Fitting a helical minibinder to an allene oxide cyclase barrel-like domain

The site on this target, an allene oxide cyclase barrel-like domain-containing protein from Actinomycetes, posed a problem of mixed chemistry. Its strands and loops presented aromatic and aliphatic side chains alongside glutamines and a lysine, so a binder had to cover greasy surface while accommodating polar groups that would otherwise face water. All structures and binding changes here were computed rather than measured, with each outcome reflecting how a prediction model judged that variant's interface.

Target sequence: MYDNLHEILTSFGADIDFENPKLGQSGWYKADLVVPDEGRVGTVDGGYRLVLHRESDGMPMVHLSETLSFPQGDVHVQAWAEFPNLSNGDWLYCPAVGISGELTGRQGFRQWRPVELGKLAEAKVILFTSPTS

Starting minibinder, 69 residues: SQEVLDFALQVLREKAESRGLDPSDVDDFVTPEQAAAFAGAANPYDYMAAIKQYEEEVLEKVRRRNAGR

The predicted pose of the binder on its target:
């Protein structure tokens, strides 16, 4: 569990037009997860695709999928999000599940918000202890 | 569980902050019924649905208290 990560982009690419996004366009990113004063504790490998416009208001909706890697194990993340939330500075709350190591089967959330586009986000990763484990 | 409830409170505080509201007031307006709904969720998706169901009620009460100061 980490509540004070800096997420530092190391590479990214996109074929999406941020001014006029179209269905099927996508992006990808890789980042380091850093605890201030302790260094890198993990990595992010993720992507998103604009899949639909929401019927009620036309909001461009993306599906994102990530793998986070920590010494304790890997975490898989999937979420639906409003496209502007990838860049507007608000927290994005993404369901997460541990898929390897000590984290296997734990459920929780991966949060992030952009601080400086293309460079830096803040992040948190919390995996709850299961009631049955 | 308390861990799940604590996270729900933190999410609501973060949402309050994003709206320019005082996050320290959030806990006063979460009812036992709402807390039970958060704690009873079986998976992260049901959990976020419960927060979404109650967030406007909680945050409106915080907004009213903040406007009265």
């Amino acid at each position: 569990m980490y509540d004070n990560l800096h997420e530092i982009l190391t590479s990214f690419g996109a074929d999406i037009d941020f001014e006029n996004p179209k269905l099927g366009q996508s992006g990808w990113y890789k980042a380091d997860l850093v605890v201030p004063d302790e260094g890198r504790v993990g990595t992010v490998d993720g992507g998103y695709r604009l899949v639909l416009h929401r019927e009620s208001d036309g909001m461009p909706m993306v599906h994102l999928s990530e793998t986070l890697s920590f010494p304790q194990g890997d975490v898989h993340v999937q979420a639906w999000a409003e496209f502007p939330n990838l860049s507007n500075g608000d927290w994005l709350y993404c369901p997460a599940v541990g898929i390897s190591g000590e984290l296997t089967g734990r459920q929780g959330f991966r949060q992030w918000r952009p601080v400086e586009l293309g460079k830096l986000a803040e992040a948190k990763v919390i995996l709850f202890t299961s009631p049955t484990s | 569980s308390q861990e799940v409830l604590d996270f729900a409170l933190q999410v609501l505080r973060e949402k309050a902050e994003s709206r320019g509201l005082d996050p320290s007031d959030v806990d006063d307006f979460v009812t036992p019924e709402q807390a039970a709904a958060f704690a009873g969720a079986a998976n992260p998706y049901d959990y976020m649905a419960a927060i979404k169901q109650y967030e406007e009620e909680v945050l409106e009460k915080v907004r009213r208290r903040n406007a009265g100061r």

The starting binder met the target with two helices. On helix 1, E3 hydrogen-bonded to target T129, V4 lay against target F128, F7 sat among target F109, I126 and F128, V11 touched target Y93, and E14 reached target W91, Y93, Q111 and K124. On helix 4, binder P44, Y45, Y47 and M48 covered the area around target P95 and F109. Each round made one substitution in the parent sequence, meaning the best binder up to that point, and was judged against it.

In round 1, E14->Q on helix 1 was predicted to reduce binding sharply. The glutamate had rested against target W91, hydrogen-bonded to target Y93 and Q111, and formed a salt bridge with target K124. With glutamine, the binder could not be placed reliably. Glutamine has nearly the same size but no charge, and it trades an acceptor oxygen for a donor group, which suggested that this polar cluster needed the carboxylate. E14 stayed.

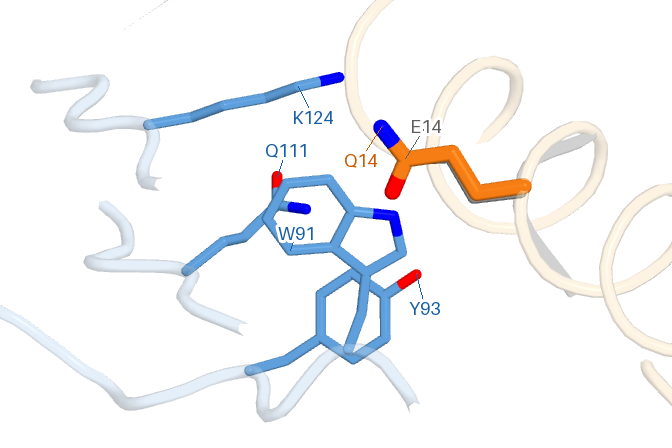
E14->Q laid onto the parent's pose, with the old side chain in gray, the new one in orange and target W91, Y93, Q111 and K124 in blue. Only one of the repeated predictions is pictured each time, with dashes for its possible hydrogen bonds; the text goes by what most predictions agree on, which may be fewer bonds.

Round 2 flagged V11->L, also on helix 1, as a possible affinity loss. Valine had sat against the ring of target Y93, whereas the leucine variant gave no trustworthy bound arrangement. Leucine branches one carbon farther from the backbone, and that shape may have fitted poorly beside the ring. The substitution was dropped.

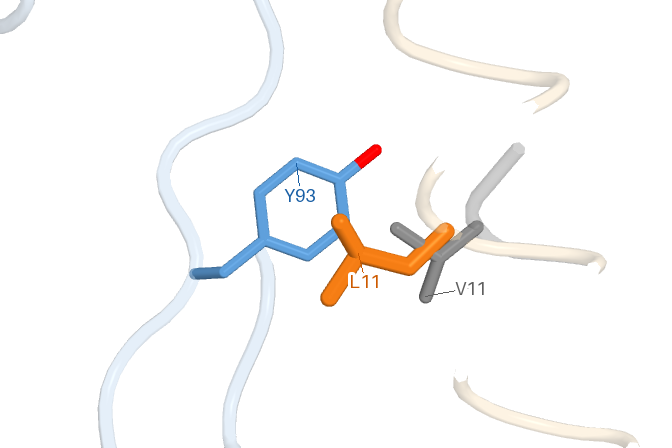
V11->L shown beside target Y93.

With E14->S engineered into the binder in round 3, the target was expected to find it a much looser partner. No dependable pose emerged. Serine can form hydrogen bonds, but it is neutral and was probably too short to reach target Y93, Q111 and K124 as glutamate had. The starting design remained the parent sequence.

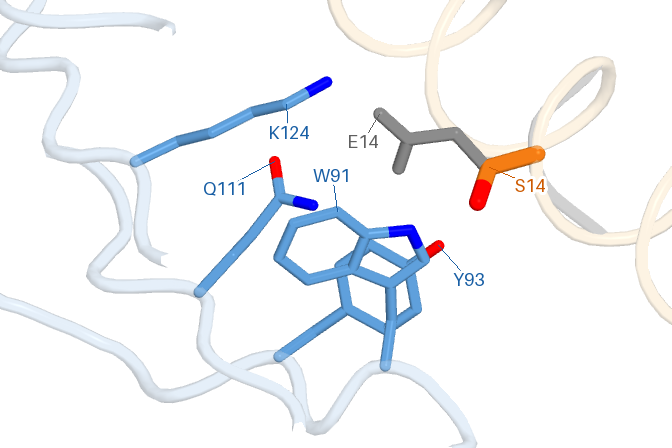
E14->S overlaid on the parent's pose, with target W91, Y93, Q111 and K124.

The computed guess for round 4 was that F7->Y on helix 1 strengthened binding. Tyrosine kept the phenylalanine's contacts with target F109, I126 and F128, and it also touched target Q111 and hydrogen-bonded to it. The ring evidently lay where hydrophobic surface met polar surface, so a hydroxyl could find a partner without giving up any packing. Y7 entered the parent sequence.

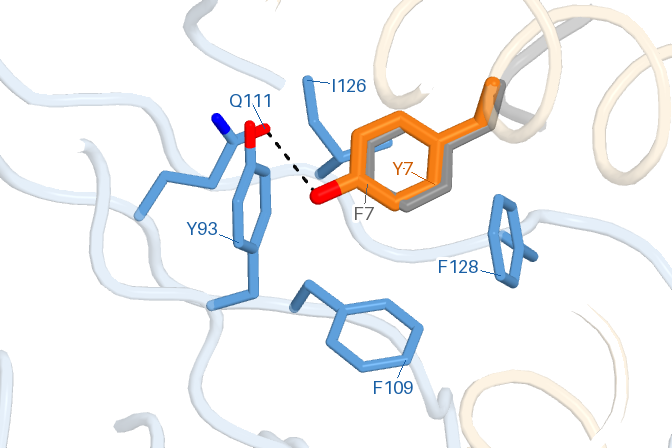
F7->Y among target Y93, F109, Q111, I126 and F128.

For round 5, K15->L on helix 1 was annotated as a predicted decline in affinity from the parent sequence. Lysine had only grazed target Y93, and leucine did the same. Elsewhere, binder P44 gained a contact with target G108, while binder E3 stopped packing against target T129. These small shifts did not clearly explain the decline. K15 was retained.

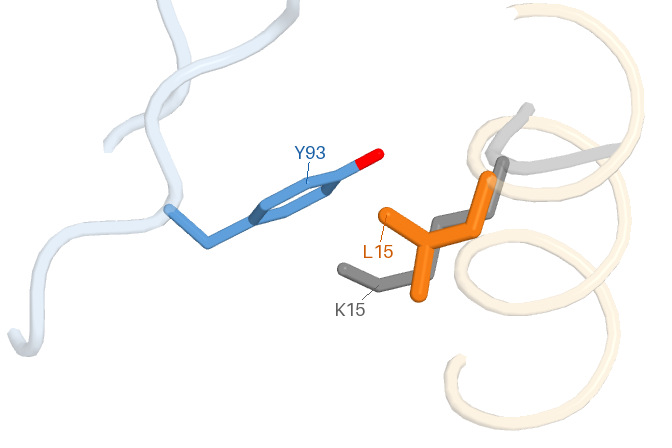
K15->L near target Y93.

What V11->I produced in round 6 was essentially unaltered modelled binding. Isoleucine leaned on target Y93 just as valine had. Both branch at the beta carbon, unlike the leucine tried in the earlier parent, so shape seemed to matter more here than added hydrophobic bulk. The parent sequence kept valine.

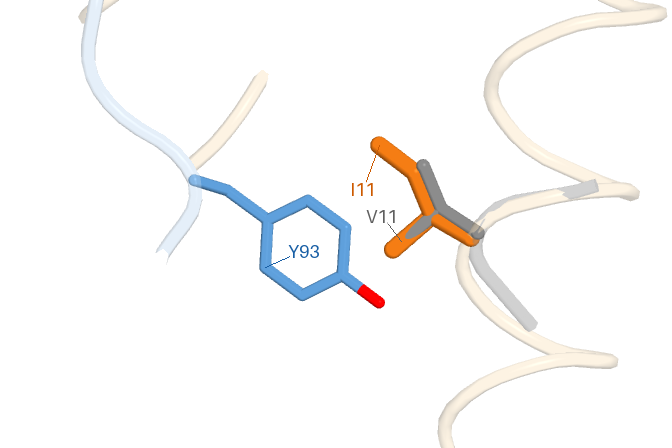
V11->I next to target Y93.

In round 7, K15->Y was predicted to reduce binding. Tyrosine settled against target Y93, which lysine had merely brushed, so the design fared worse despite a fuller contact. Since leucine had also lost ground, the lysine's charge or its suitability for an exposed position may have mattered, although the contacts did not show this. The substitution was not carried forward.

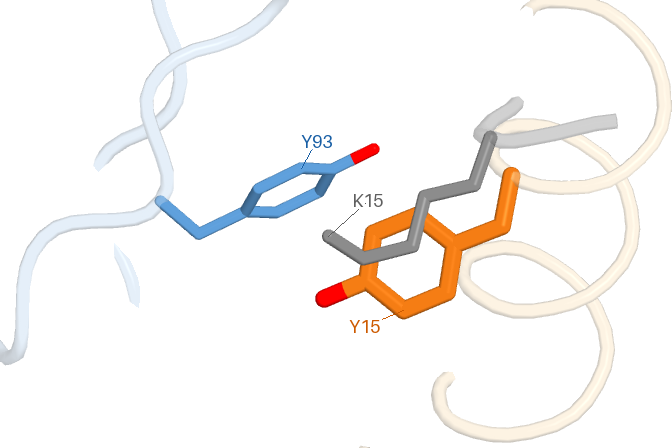
K15->Y shown with target Y93.

Round 8 flagged V4->I, near the start of helix 1, as probably making no difference to affinity. Both side chains lay against target F128, and the extra carbon found no new partner. Valine apparently already supplied the nonpolar contact available there, and it stayed.

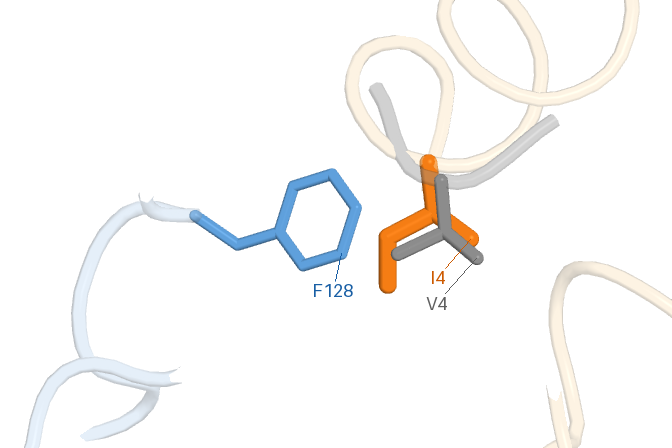
V4->I beside target F128.

With Y7->I built into the binder in round 9, the target was expected to hold it far more loosely. Tyrosine had spanned target F109, I126 and F128 while hydrogen-bonding to target Q111, but the isoleucine variant had no convincing placement. Phenylalanine had supported a bound pose without that hydrogen bond, so the loss of the broad, flat ring was the likelier main cause. Y7 was kept.

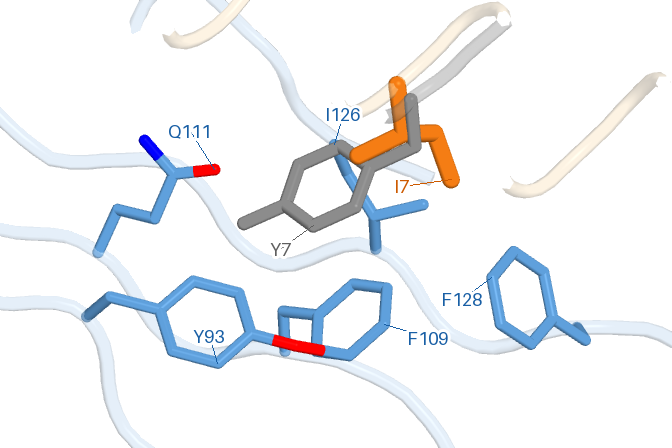
Y7->I with target Y93, F109, Q111, I126 and F128.

The computed guess for round 10 was that E14->N greatly weakened binding. The complex was too uncertain for new contacts to be read. Asparagine is neutral and a carbon shorter than glutamate, so it could not replace the salt bridge to target K124 and may also have fallen short of target Y93 and Q111. The parent sequence was unchanged.

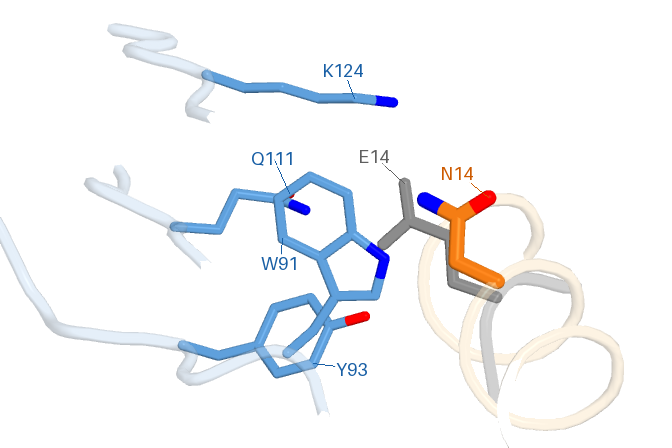
E14->N shown with target W91, Y93, Q111 and K124.

For round 11, E14->L was annotated as a steep predicted decline in affinity. The variant found no reliable seat on the target. Leucine might in principle have preserved the glutamate's contact with target W91, but it offered nothing to the polar groups of target Y93, Q111 and K124. Nonpolar contact seemed a poor exchange for that network, and the substitution was discarded.

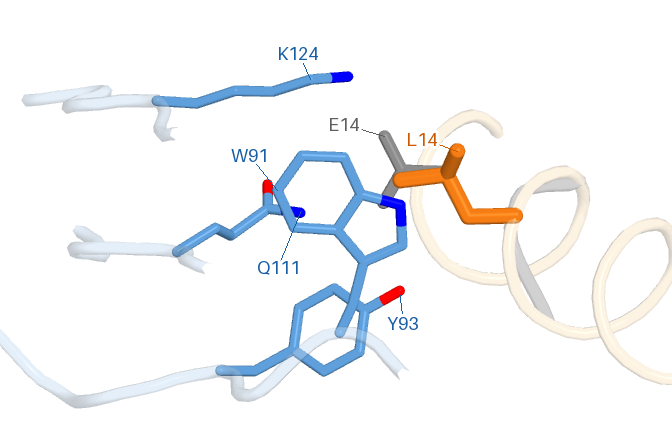
E14->L superposed on the parent's pose, near target W91, Y93, Q111 and K124.

What E14->F produced in round 12 was much weaker modelled binding. Although target W91 and Y93 were plausible neighbors for another ring, the binder's position was left unresolved. Small, large, polar and nonpolar replacements had now all fared badly, and the simplest reading was that each lacked the carboxylate. Glutamate again stayed.

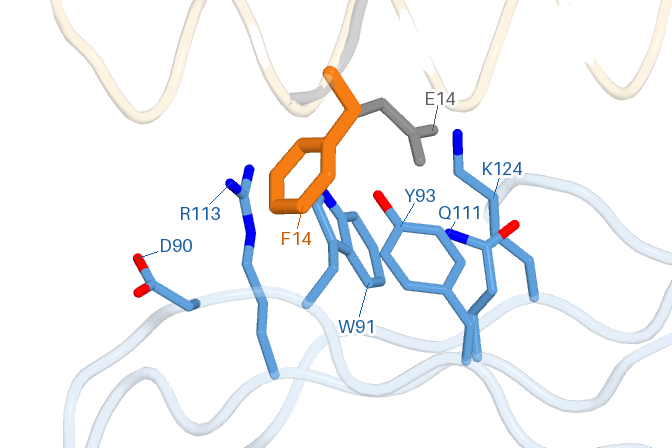
E14->F laid onto the parent's pose, with target D90, W91, Y93, Q111, R113 and K124.

With Q10->Y introduced on helix 1 in round 13, the target was predicted to find the binder a far looser partner. Glutamine had made only glancing contact with target K124, and the tyrosine variant yielded no credible pose. So slight a contact could not explain so large a loss. One possibility was that the ring crowded the neighboring interactions of binder Y7 and E14, each about a helical turn away. Q10 was retained.

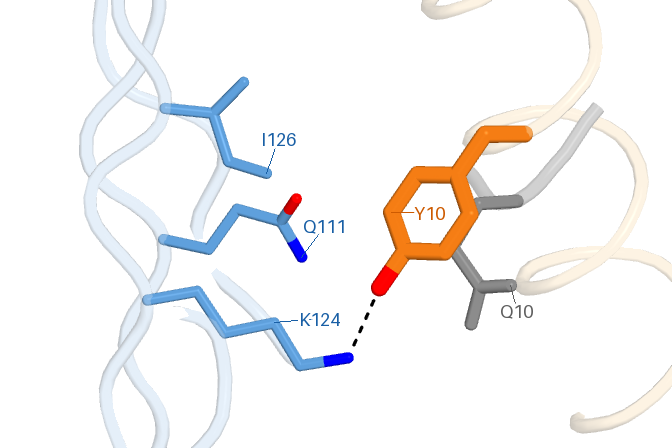
Q10->Y near target Q111, K124 and I126.

Round 14 flagged Y45->E on helix 4 as likely to leave affinity about where it was. Glutamate rested against target P95, as tyrosine had. Its methylene groups may have supplied enough contact while the charged end stayed in water, which would explain why the ring was dispensable. With no gain, the parent sequence kept Y45.

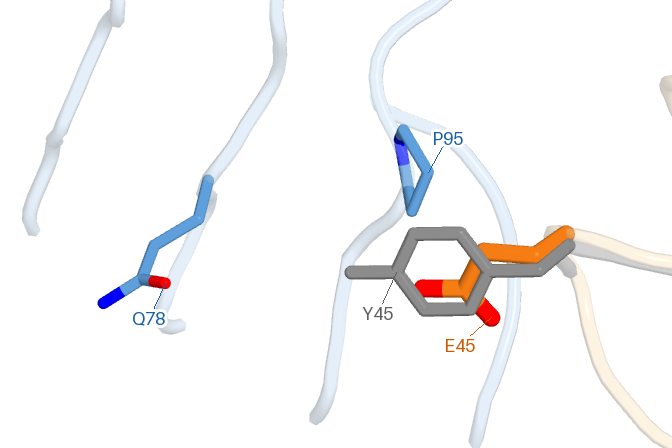
Y45->E shown with target Q78 and P95.

In round 15, Y47->I on helix 4 was predicted to boost binding greatly. Tyrosine had packed against target F109 alone, whereas isoleucine engaged both target F109 and F128. Nearby, binder P44 picked up target G108, and binder M48 exchanged its contact with target Y93 for one with target P95. The compact, branched side chain probably fitted the two phenylalanines better and let helix 4 settle differently, though the direct contact could not be separated from the neighboring shifts. I47 joined Y7 in the parent sequence.

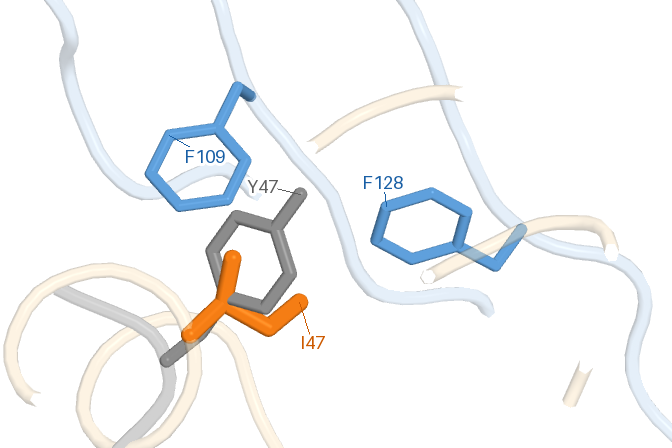
Y47->I beside target F109 and F128.

The computed guess for round 16 was that V4->I, now in the parent carrying I47, left binding about unchanged. Either residue again touched target F128. Even with binder I47 sharing that ring, a larger side chain at position 4 brought no evident benefit, and valine remained.

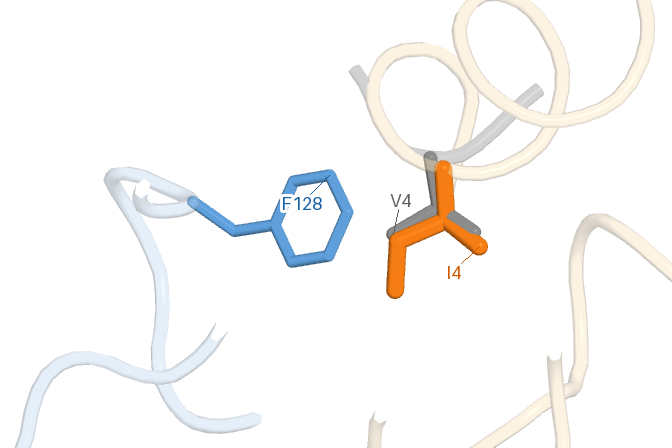
V4->I shown with target F128.

The best design overall came from round 15 and carried F7->Y and Y47->I. Its predicted binding was far better than that of the starting design, and its interface was modelled with confidence.

Final sequence: SQEVLDYALQVLREKAESRGLDPSDVDDFVTPEQAAAFAGAANPYDIMAAIKQYEEEVLEKVRRRNAGR

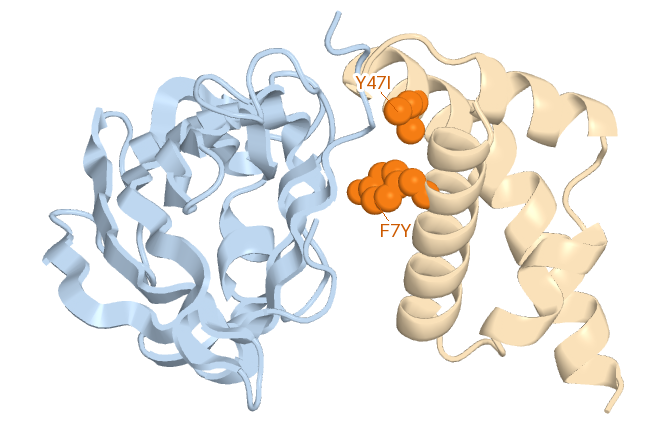
The whole final complex, with the target in pale blue, the binder in pale orange and the side chains that differ from the start as orange spheres.

Taken together, the predictions favored an interface carried by binder positions 7, 14 and 47. Position 14 called for glutamate, whose carboxylate paired with target K124 and hydrogen-bonded to target Y93 and Q111. Position 7 called for an aromatic ring over target F109, I126 and F128, preferably tyrosine, which also reached target Q111. Position 47 did much better with isoleucine than with tyrosine against target F109 and F128. The same tyrosine-to-isoleucine exchange thus had opposite effects at two positions facing the same hydrophobic patch, suggesting that local shape counted for more than hydrophobicity alone.

Around that core, the predictions accepted valine or isoleucine at binder positions 4 and 11, and tyrosine or glutamate at 45. Binder E3, P44 and M48 made contacts but were never varied, so their preferences remained unknown. The predictions argued against neutral replacements for binder E14, loss of the ring at 7, leucine at 11, and bulky, less polar residues at the lightly touching positions 10 and 15, where they favored the original glutamine and lysine.